The target is a sortilin N-terminal domain-containing protein from Salmoninae, the salmon and trout subfamily, and this sequence may be just one domain of it. The site is an exposed, largely hydrophobic beta strand with its neighbouring strands and loops.

Target sequence: SLAKCSFVSHQVILVLSTISAPLDSFFEGGSSRLYRSADYGKSFHDISHLINNTFIRKEFGLLAGPGNSQQVILTGDTPGLDNPGGVIFTSTDAGVSFKSVQLPFHLAQPITFHFLNPEYLVVISIDGGLWLSLDFGAVWTKVHEG

Starting 82-residue minibinder: EEDENFPPAFDIEKIEIVRDKRKKSPFIKAEFPFKPKDDPGDDRHVHVIILFLSSESDSEDDQKKAYEGLKNVFRFDIKFVR

The two are predicted to dock like this:
Amino acid sequence: SLAKCSFVSHQVILVLSTISAPLDSFFEGGSSRLYRSADYGKSFHDISHLINNTFIRKEFGLLAGPGNSQQVILTGDTPGLDNPGGVIFTSTDAGVSFKSVQLPFHLAQPITFHFLNPEYLVVISIDGGLWLSLDFGAVWTKVHEG
Amino acid sequence: EEDENFPPAFDIEKIEIVRDKRKKSPFIKAEFPFKPKDDPGDDRHVHVIILFLSSESDSEDDQKKAYEGLKNVFRFDIKFVR
């Protein structure tokens, strides 16, 4: 079958390019482009539409799950406005597709993968709260007040 | 065209290549001015993160091919920093 193999996962390169000035990270945001190669960098395709052309601050970046995971997370959050929180984009297929999840909080730091269970994600919100997901970012629960 | 800003080949100021001794996917970080230095009013910078989604079964030759491809795109020497 054409199920994945380790060779397919080694062919994939993701490139996140973000253009910003100091104030863009907080108020207006900058501009981000996401590119993907599945042929060891021979060709790249702009897949920014898969993350809704969202600005990704350099501090949050492009995160990969532990080990040989094909898990990828990008986080968009510009907390200068009255909005409910950040938006994350998660992939389990090495960036072929992304799921968009609206967070009920703004992030103080990048999301951290749990080293034992890659489905577990941890993050601190800007109000100091500790948030946990047990399902790779689909549902978030505040487990500690700041 | 939206692709003409896909990483400029000049004025690379900072390049960090992170390799995990535990065989995690390596990544490269680079930062450089968005415009030539003769436009001092423009303080925008391009921040690039390159993530290699690799596994323990990748051969060293496959990884070198990926890095050579990136050198052609970015036109810079890759230095590995831990």

The binder's third strand pairs with the target's, backbone to backbone, from Val12 to Thr18. All structures and outcomes here are computed, not measured. Each design is compared with its parent, the best design so far.

The first design, p.His47Asp, is less likely to bind, by the model. On the binder's third strand, His47 hydrogen-bonds to the backbone of target Thr18 and rests against Lys58. Aspartate might seem a good partner for lysine, but the model cannot place this design reliably, perhaps because aspartate is poorly suited to strands.

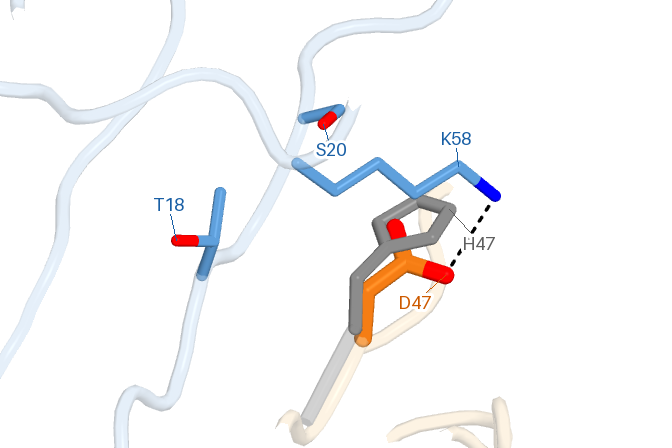
The p.His47Asp substitution beside target Thr18, Ser20 and Lys58, with the old side chain gray, the new one orange and the target's residues blue. Only one of the repeated predictions is pictured each time, with dashes for its possible hydrogen bonds; a bond that most other predictions lack is treated as absent in the text.

Combining p.Pro26Gly, p.Glu56Arg and p.Phe80Leu greatly reduces predicted binding. Binder Pro26, on the second strand, and Phe80, in the helix, have no stable target contact, while third-strand Glu56 only grazes target Asn68. The new binding mode is uncertain, and such sparse contacts cannot explain the loss.

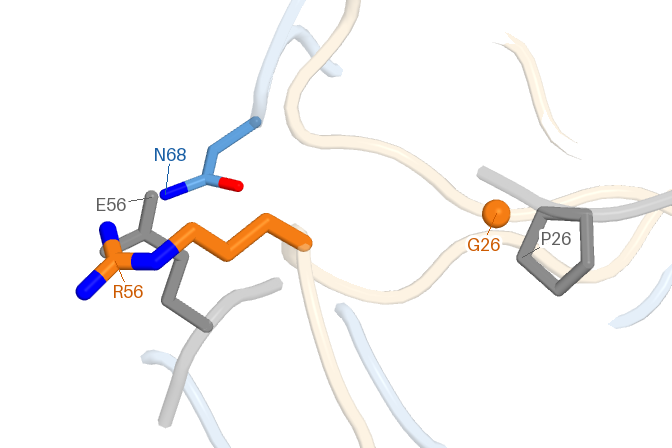
The p.Glu56Arg and p.Pro26Gly substitutions, overlaid on the parent's pose, with target Asn68.

With p.Ser54Phe, predicted binding is essentially unchanged. Ser54, on the pairing strand, brushes target Ser9, His10, Gly67 and Asn68, whereas phenylalanine just reaches Ser69. Binder Ala66 gains contact with target Ile13, but the ring itself seems to find no pocket.

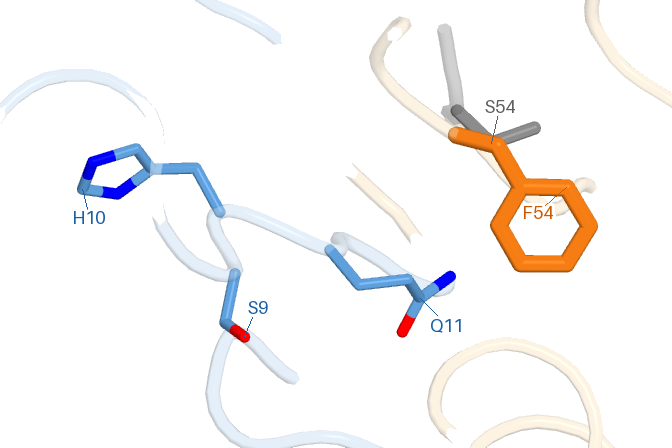
The p.Ser54Phe substitution near target Ser9, His10 and Gln11.

The loop substitution p.Asp58Asn comes out behind in the prediction. Neither side chain holds a target contact, yet the binder shifts, separating its Phe34 from target Ile19 and its Leu53 from Val72. Any effect of removing the charge is probably indirect.

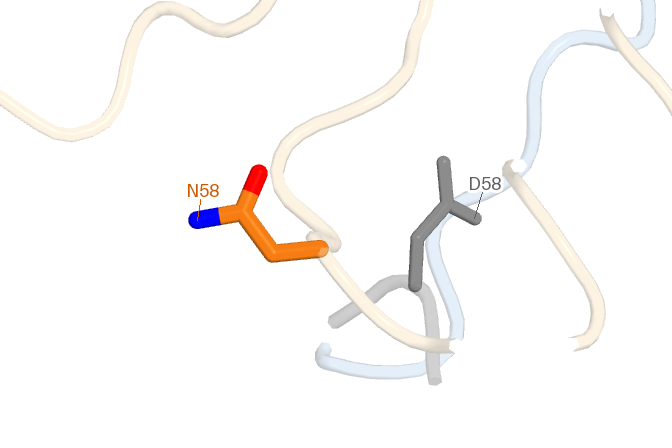
The p.Asp58Asn substitution, with the old binder overlaid on the new pose and no target residue close enough to draw.

Next, p.Leu53Gln is predicted to be very harmful. Binder Leu53 pairs with the backbone of target Val12 and nestles among Val12, Leu14, Val72 and Ala94. With glutamine, the model finds no dependable placement, plausibly because a polar amide fits badly in this greasy patch.

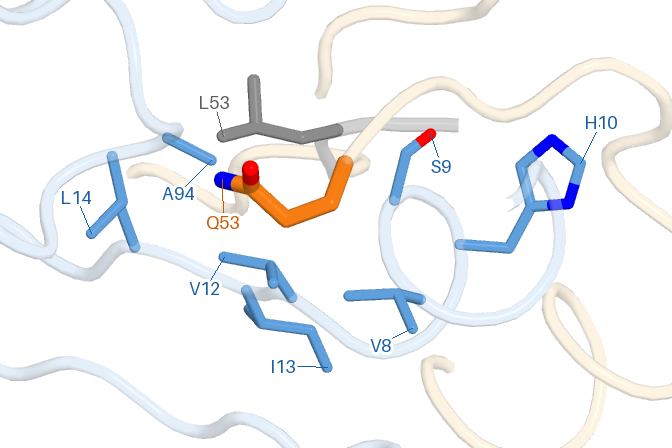
The p.Leu53Gln substitution, overlaid on the parent's pose, with target residues including Val12, Leu14 and Ala94.

The pair p.Val18Ile and p.Ala66Ser improves predicted binding. Position 18, on the binder's first strand, has no lasting target contact either way. In the helix, Ala66 lies against target Tyr40, while serine meets His10 and hydrogen-bonds to its backbone. Binder Arg44 loses contact with target Ser20. The new hydrogen bond is an appealing explanation, though neither substitution is tested alone. Both pass into the new parent.

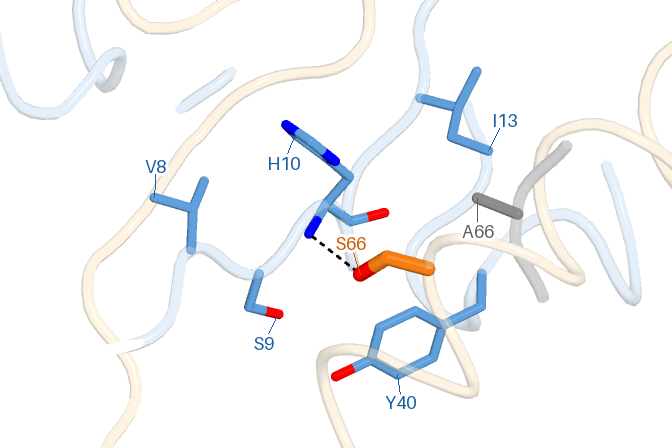
The p.Ala66Ser substitution with target residues including His10, Ile13 and Tyr40.

A design carrying p.Leu53Ser falls far behind in the prediction. Leucine here touches target Val12, Leu14, Ser69, Val72 and Ala94, and serine leaves the binding mode unresolved. Since both a small and a longer polar side chain fare badly, this position probably needs hydrophobic bulk.

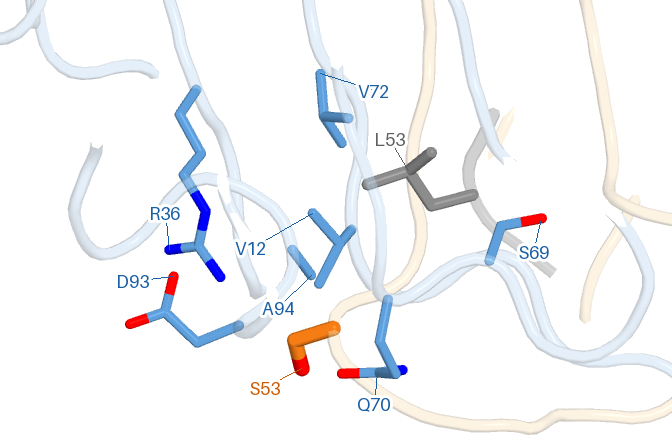
The p.Leu53Ser substitution, overlaid on the parent's pose, with target residues including Val12, Val72 and Ala94.

Together, p.Val46Ser, p.Glu56Lys and p.Asn72His make binding much less likely, by the model. In the parent, strand residue Val46 covers target Ile19, Glu56 skims Ser6, Phe7 and Asn68, and helix residue Asn72 touches Gly41 and hydrogen-bonds to the Tyr40 backbone. No trustworthy pose emerges. Losing either the hydrophobic cover or the hydrogen bond could matter.

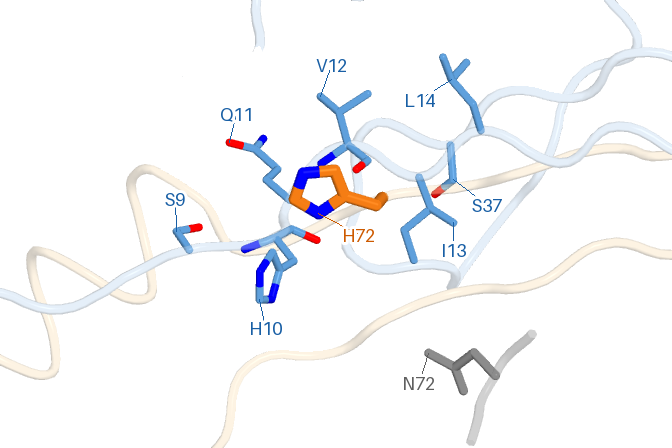
The p.Asn72His substitution, overlaid on the parent's pose, with target residues including His10, Ile13 and Ser37.

Predicted binding is reduced by p.Glu56Asp, p.Ser57Gln and p.Val81Ala. Binder Ser57 gives up its backbone pairing with target Phe7, and glutamine lies against Gln11 instead. Asp56 only grazes target Gln70, and Ala81, near the binder's end, loses valine's faint contact with Arg33. As the binder shifts, its Pro40 reaches target Ile19, but Ser54, Ser55 and Glu60 let go of His10, Ser9 and Phe7, respectively. This end of the strand pairing appears to come undone, though no single substitution can be blamed.

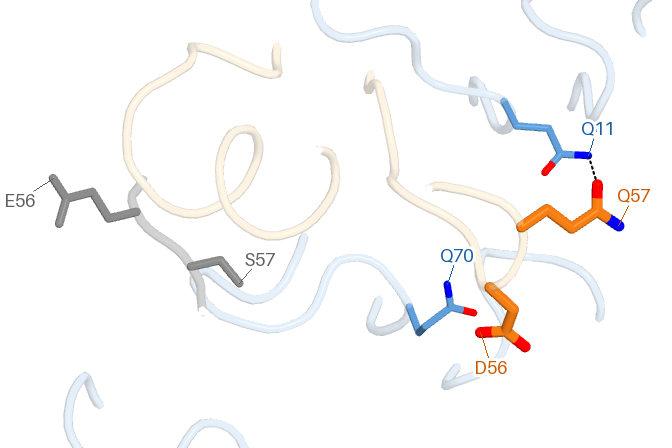
The p.Ser57Gln and p.Glu56Asp substitutions near target Gln11 and Gln70, with the old binder overlaid on the new pose.

In the binder's helix, p.Asp77Val comes out ahead in the prediction. Aspartate makes no consistent target contact, and valine lightly touches Val15. Binder Phe76 gains target Tyr35 and Asp43 gains Pro22, while Val73 loses Ile13. Removing a charge beside a hydrophobic surface may let the helix settle better. This design becomes the parent.

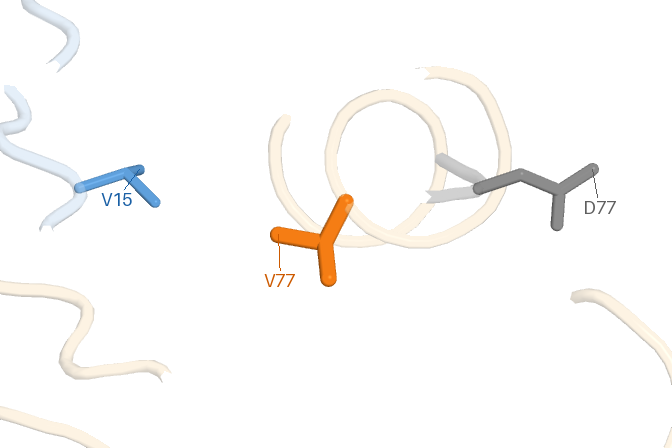
The p.Asp77Val substitution near target Val15, with the old binder overlaid on the new pose.

On this parent, p.His47Asp is predicted to be harmful. Aspartate keeps histidine's backbone bond to target Thr18 and its contact with Lys58, and even forms a salt bridge to that lysine. Nearby, binder Ile49 trades target Gly61 for Lys58. An exposed salt bridge may be worth too little to offset aspartate's weak preference for strands.

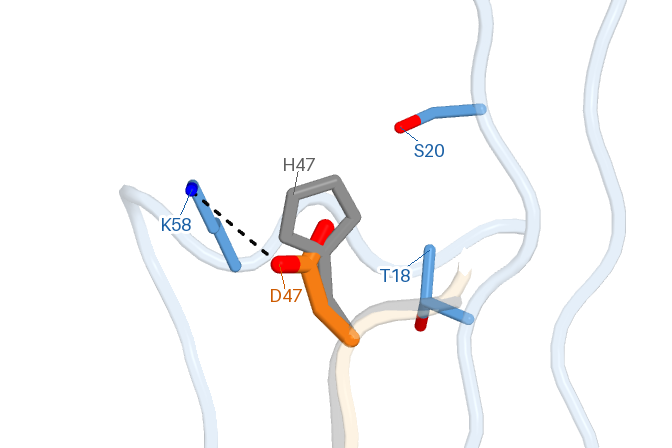
The p.His47Asp substitution with target Thr18, Ser20 and Lys58.

With p.Ile50Leu and p.Glu60Ala, the binder is less likely to bind, by the model. Strand position 50 still touches target Val15, and helix position 60 still touches Phe7. Binder Val73 regains target Ile13, but Gln63 loses its hydrogen bond to the Val8 backbone. That loss may contribute, as may replacing a strand-favoring, beta-branched isoleucine.

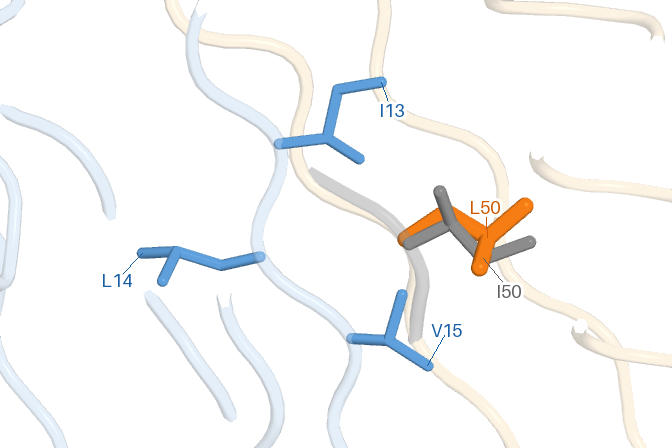
The p.Ile50Leu substitution beside target Ile13, Leu14 and Val15.

The trio p.Pro26Gly, p.Phe27Tyr and p.His45Glu is predicted to be helpful. On the binder's second strand, Phe27 has no regular target partner, but tyrosine lies across Ala64, Gly65 and Pro66. Position 26 swaps a glancing contact with target His10 for similar ones with Gly65, Pro66 and Ser69. Binder Ile18 now reaches target Pro66, Arg19 reaches Val8, and Ser25 hydrogen-bonds to the Gly67 backbone.

In exchange, loop residue Glu45 loses histidine's backbone bond to target Ser20, only brushing Thr18 and Ile19, while binder Asp43 and Ile50 leave Pro22 and Val15. The new hold on the target's Pro66 loop seems to outweigh these losses, although the credit cannot be divided. All three substitutions carry forward.

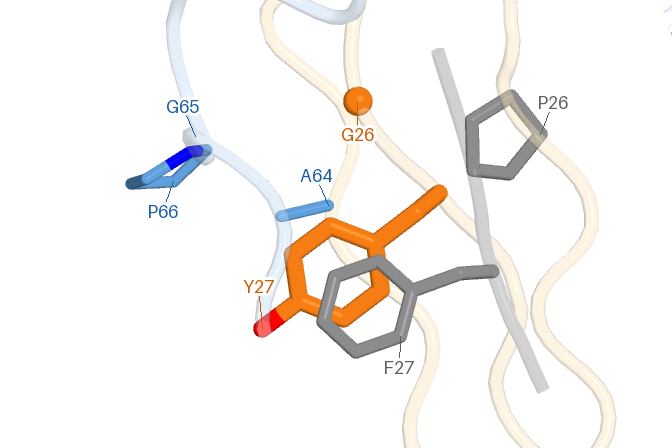
The p.Phe27Tyr and p.Pro26Gly substitutions beside target Ala64, Gly65 and Pro66, with the old binder overlaid on the new pose.

Adding p.Gly26His and p.Ile49Trp reduces predicted binding. Histidine rests on target Gly67 and Ser69. Tryptophan, on the pairing strand, keeps isoleucine's contacts with Leu16, Gly61 and Leu62 and adds Thr18 and Lys58. Binder Arg44 and Glu45 engage target Ser20, but Ile18, Arg19 and Ser25 lose their newly gained contacts. Extra bulk at either position may push that part of the binder away.

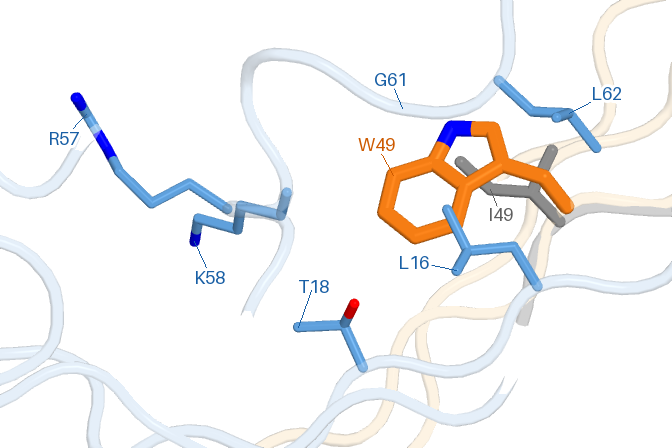
The p.Ile49Trp substitution with target residues including Leu16, Thr18, Lys58 and Leu62.

Predicted binding drops sharply with p.Arg19Glu. Arginine, on the binder's first strand, leans against target Val8. Glutamate makes no lasting contact, and the binder adopts a different pose. One lost contact hardly explains so much, so the charge reversal may also matter.

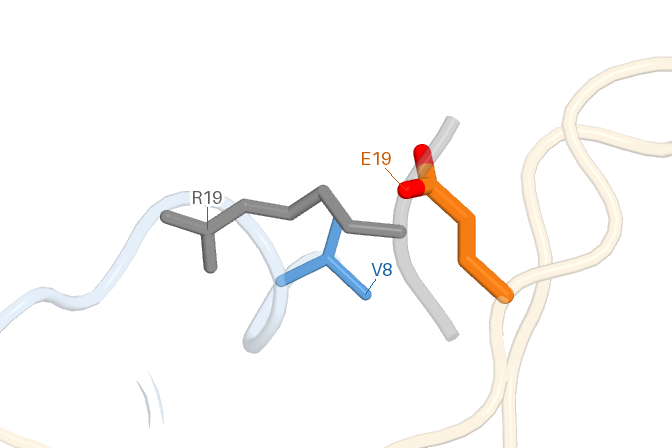
The p.Arg19Glu substitution near target Val8, with the old binder overlaid on the new pose.

The third-strand substitutions p.Phe52Met and p.Glu56Arg are predicted to be harmless, with no clear gain. Methionine preserves phenylalanine's contacts with target His10 and Ile13. Arginine hydrogen-bonds to Ser6, where glutamate merely skims Cys5 and Phe7. Binder Arg19 loses target Val8, suggesting that this contact alone is dispensable. The parent stays.

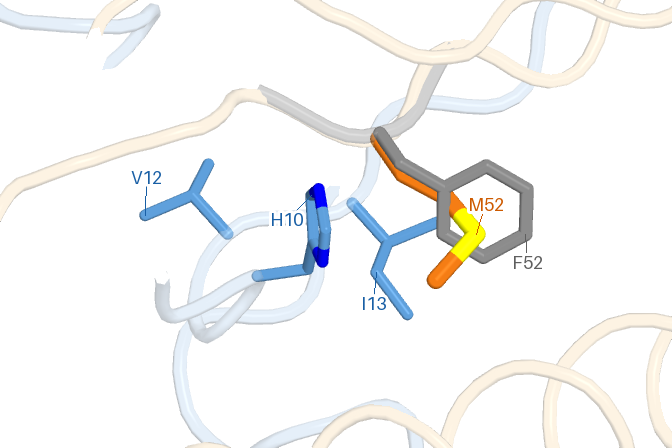
The p.Phe52Met substitution beside target His10, Val12 and Ile13.

The best design overall carries p.Val18Ile, p.Pro26Gly, p.Phe27Tyr, p.His45Glu, p.Ala66Ser and p.Asp77Val. The model places it confidently and rates it far more likely to bind than the start.

Final sequence: EEDENFPPAFDIEKIEIIRDKRKKSGYIKAEFPFKPKDDPGDDREVHVIILFLSSESDSEDDQKKSYEGLKNVFRFVIKFVR

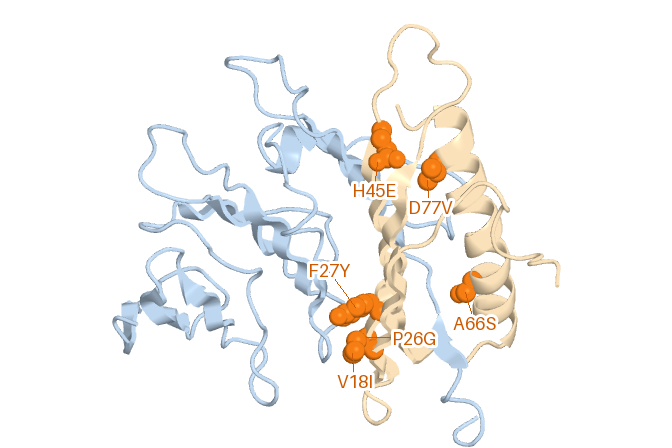
The final complex, with the target pale blue, the binder pale orange and side chains that differ from the start as orange spheres.

For this target, the predictions favor a long strand pairing, with binder His47, Ile49, Leu51, Leu53, Ser55 and Ser57 running alongside the target from Thr18 back to Phe7. Hydrophobic side chains at 49, 51 and 53 cover target Leu16, Leu14 and Val12, and position 52 appears to accept phenylalanine or methionine.

Around that core, the favored design has glycine and tyrosine at 26 and 27 by the target's Pro66 loop, and arginine at 19. Its helix offers Ser66 and Asn72 to the backbones of target His10 and Tyr40, and nonpolar Val73, Phe76 and Val77 to the surface around Ile13, Val15, Tyr35 and Phe44. Several of these preferences rest on grouped substitutions and remain tentative.

Above all, the predictions argue against polar residues at binder position 53 and glutamate at 19. They also disfavor aspartate at 47, asparagine at 58, enlarging 26 and 49 together, and changes that loosen the pairing with target Phe7 and Ser9.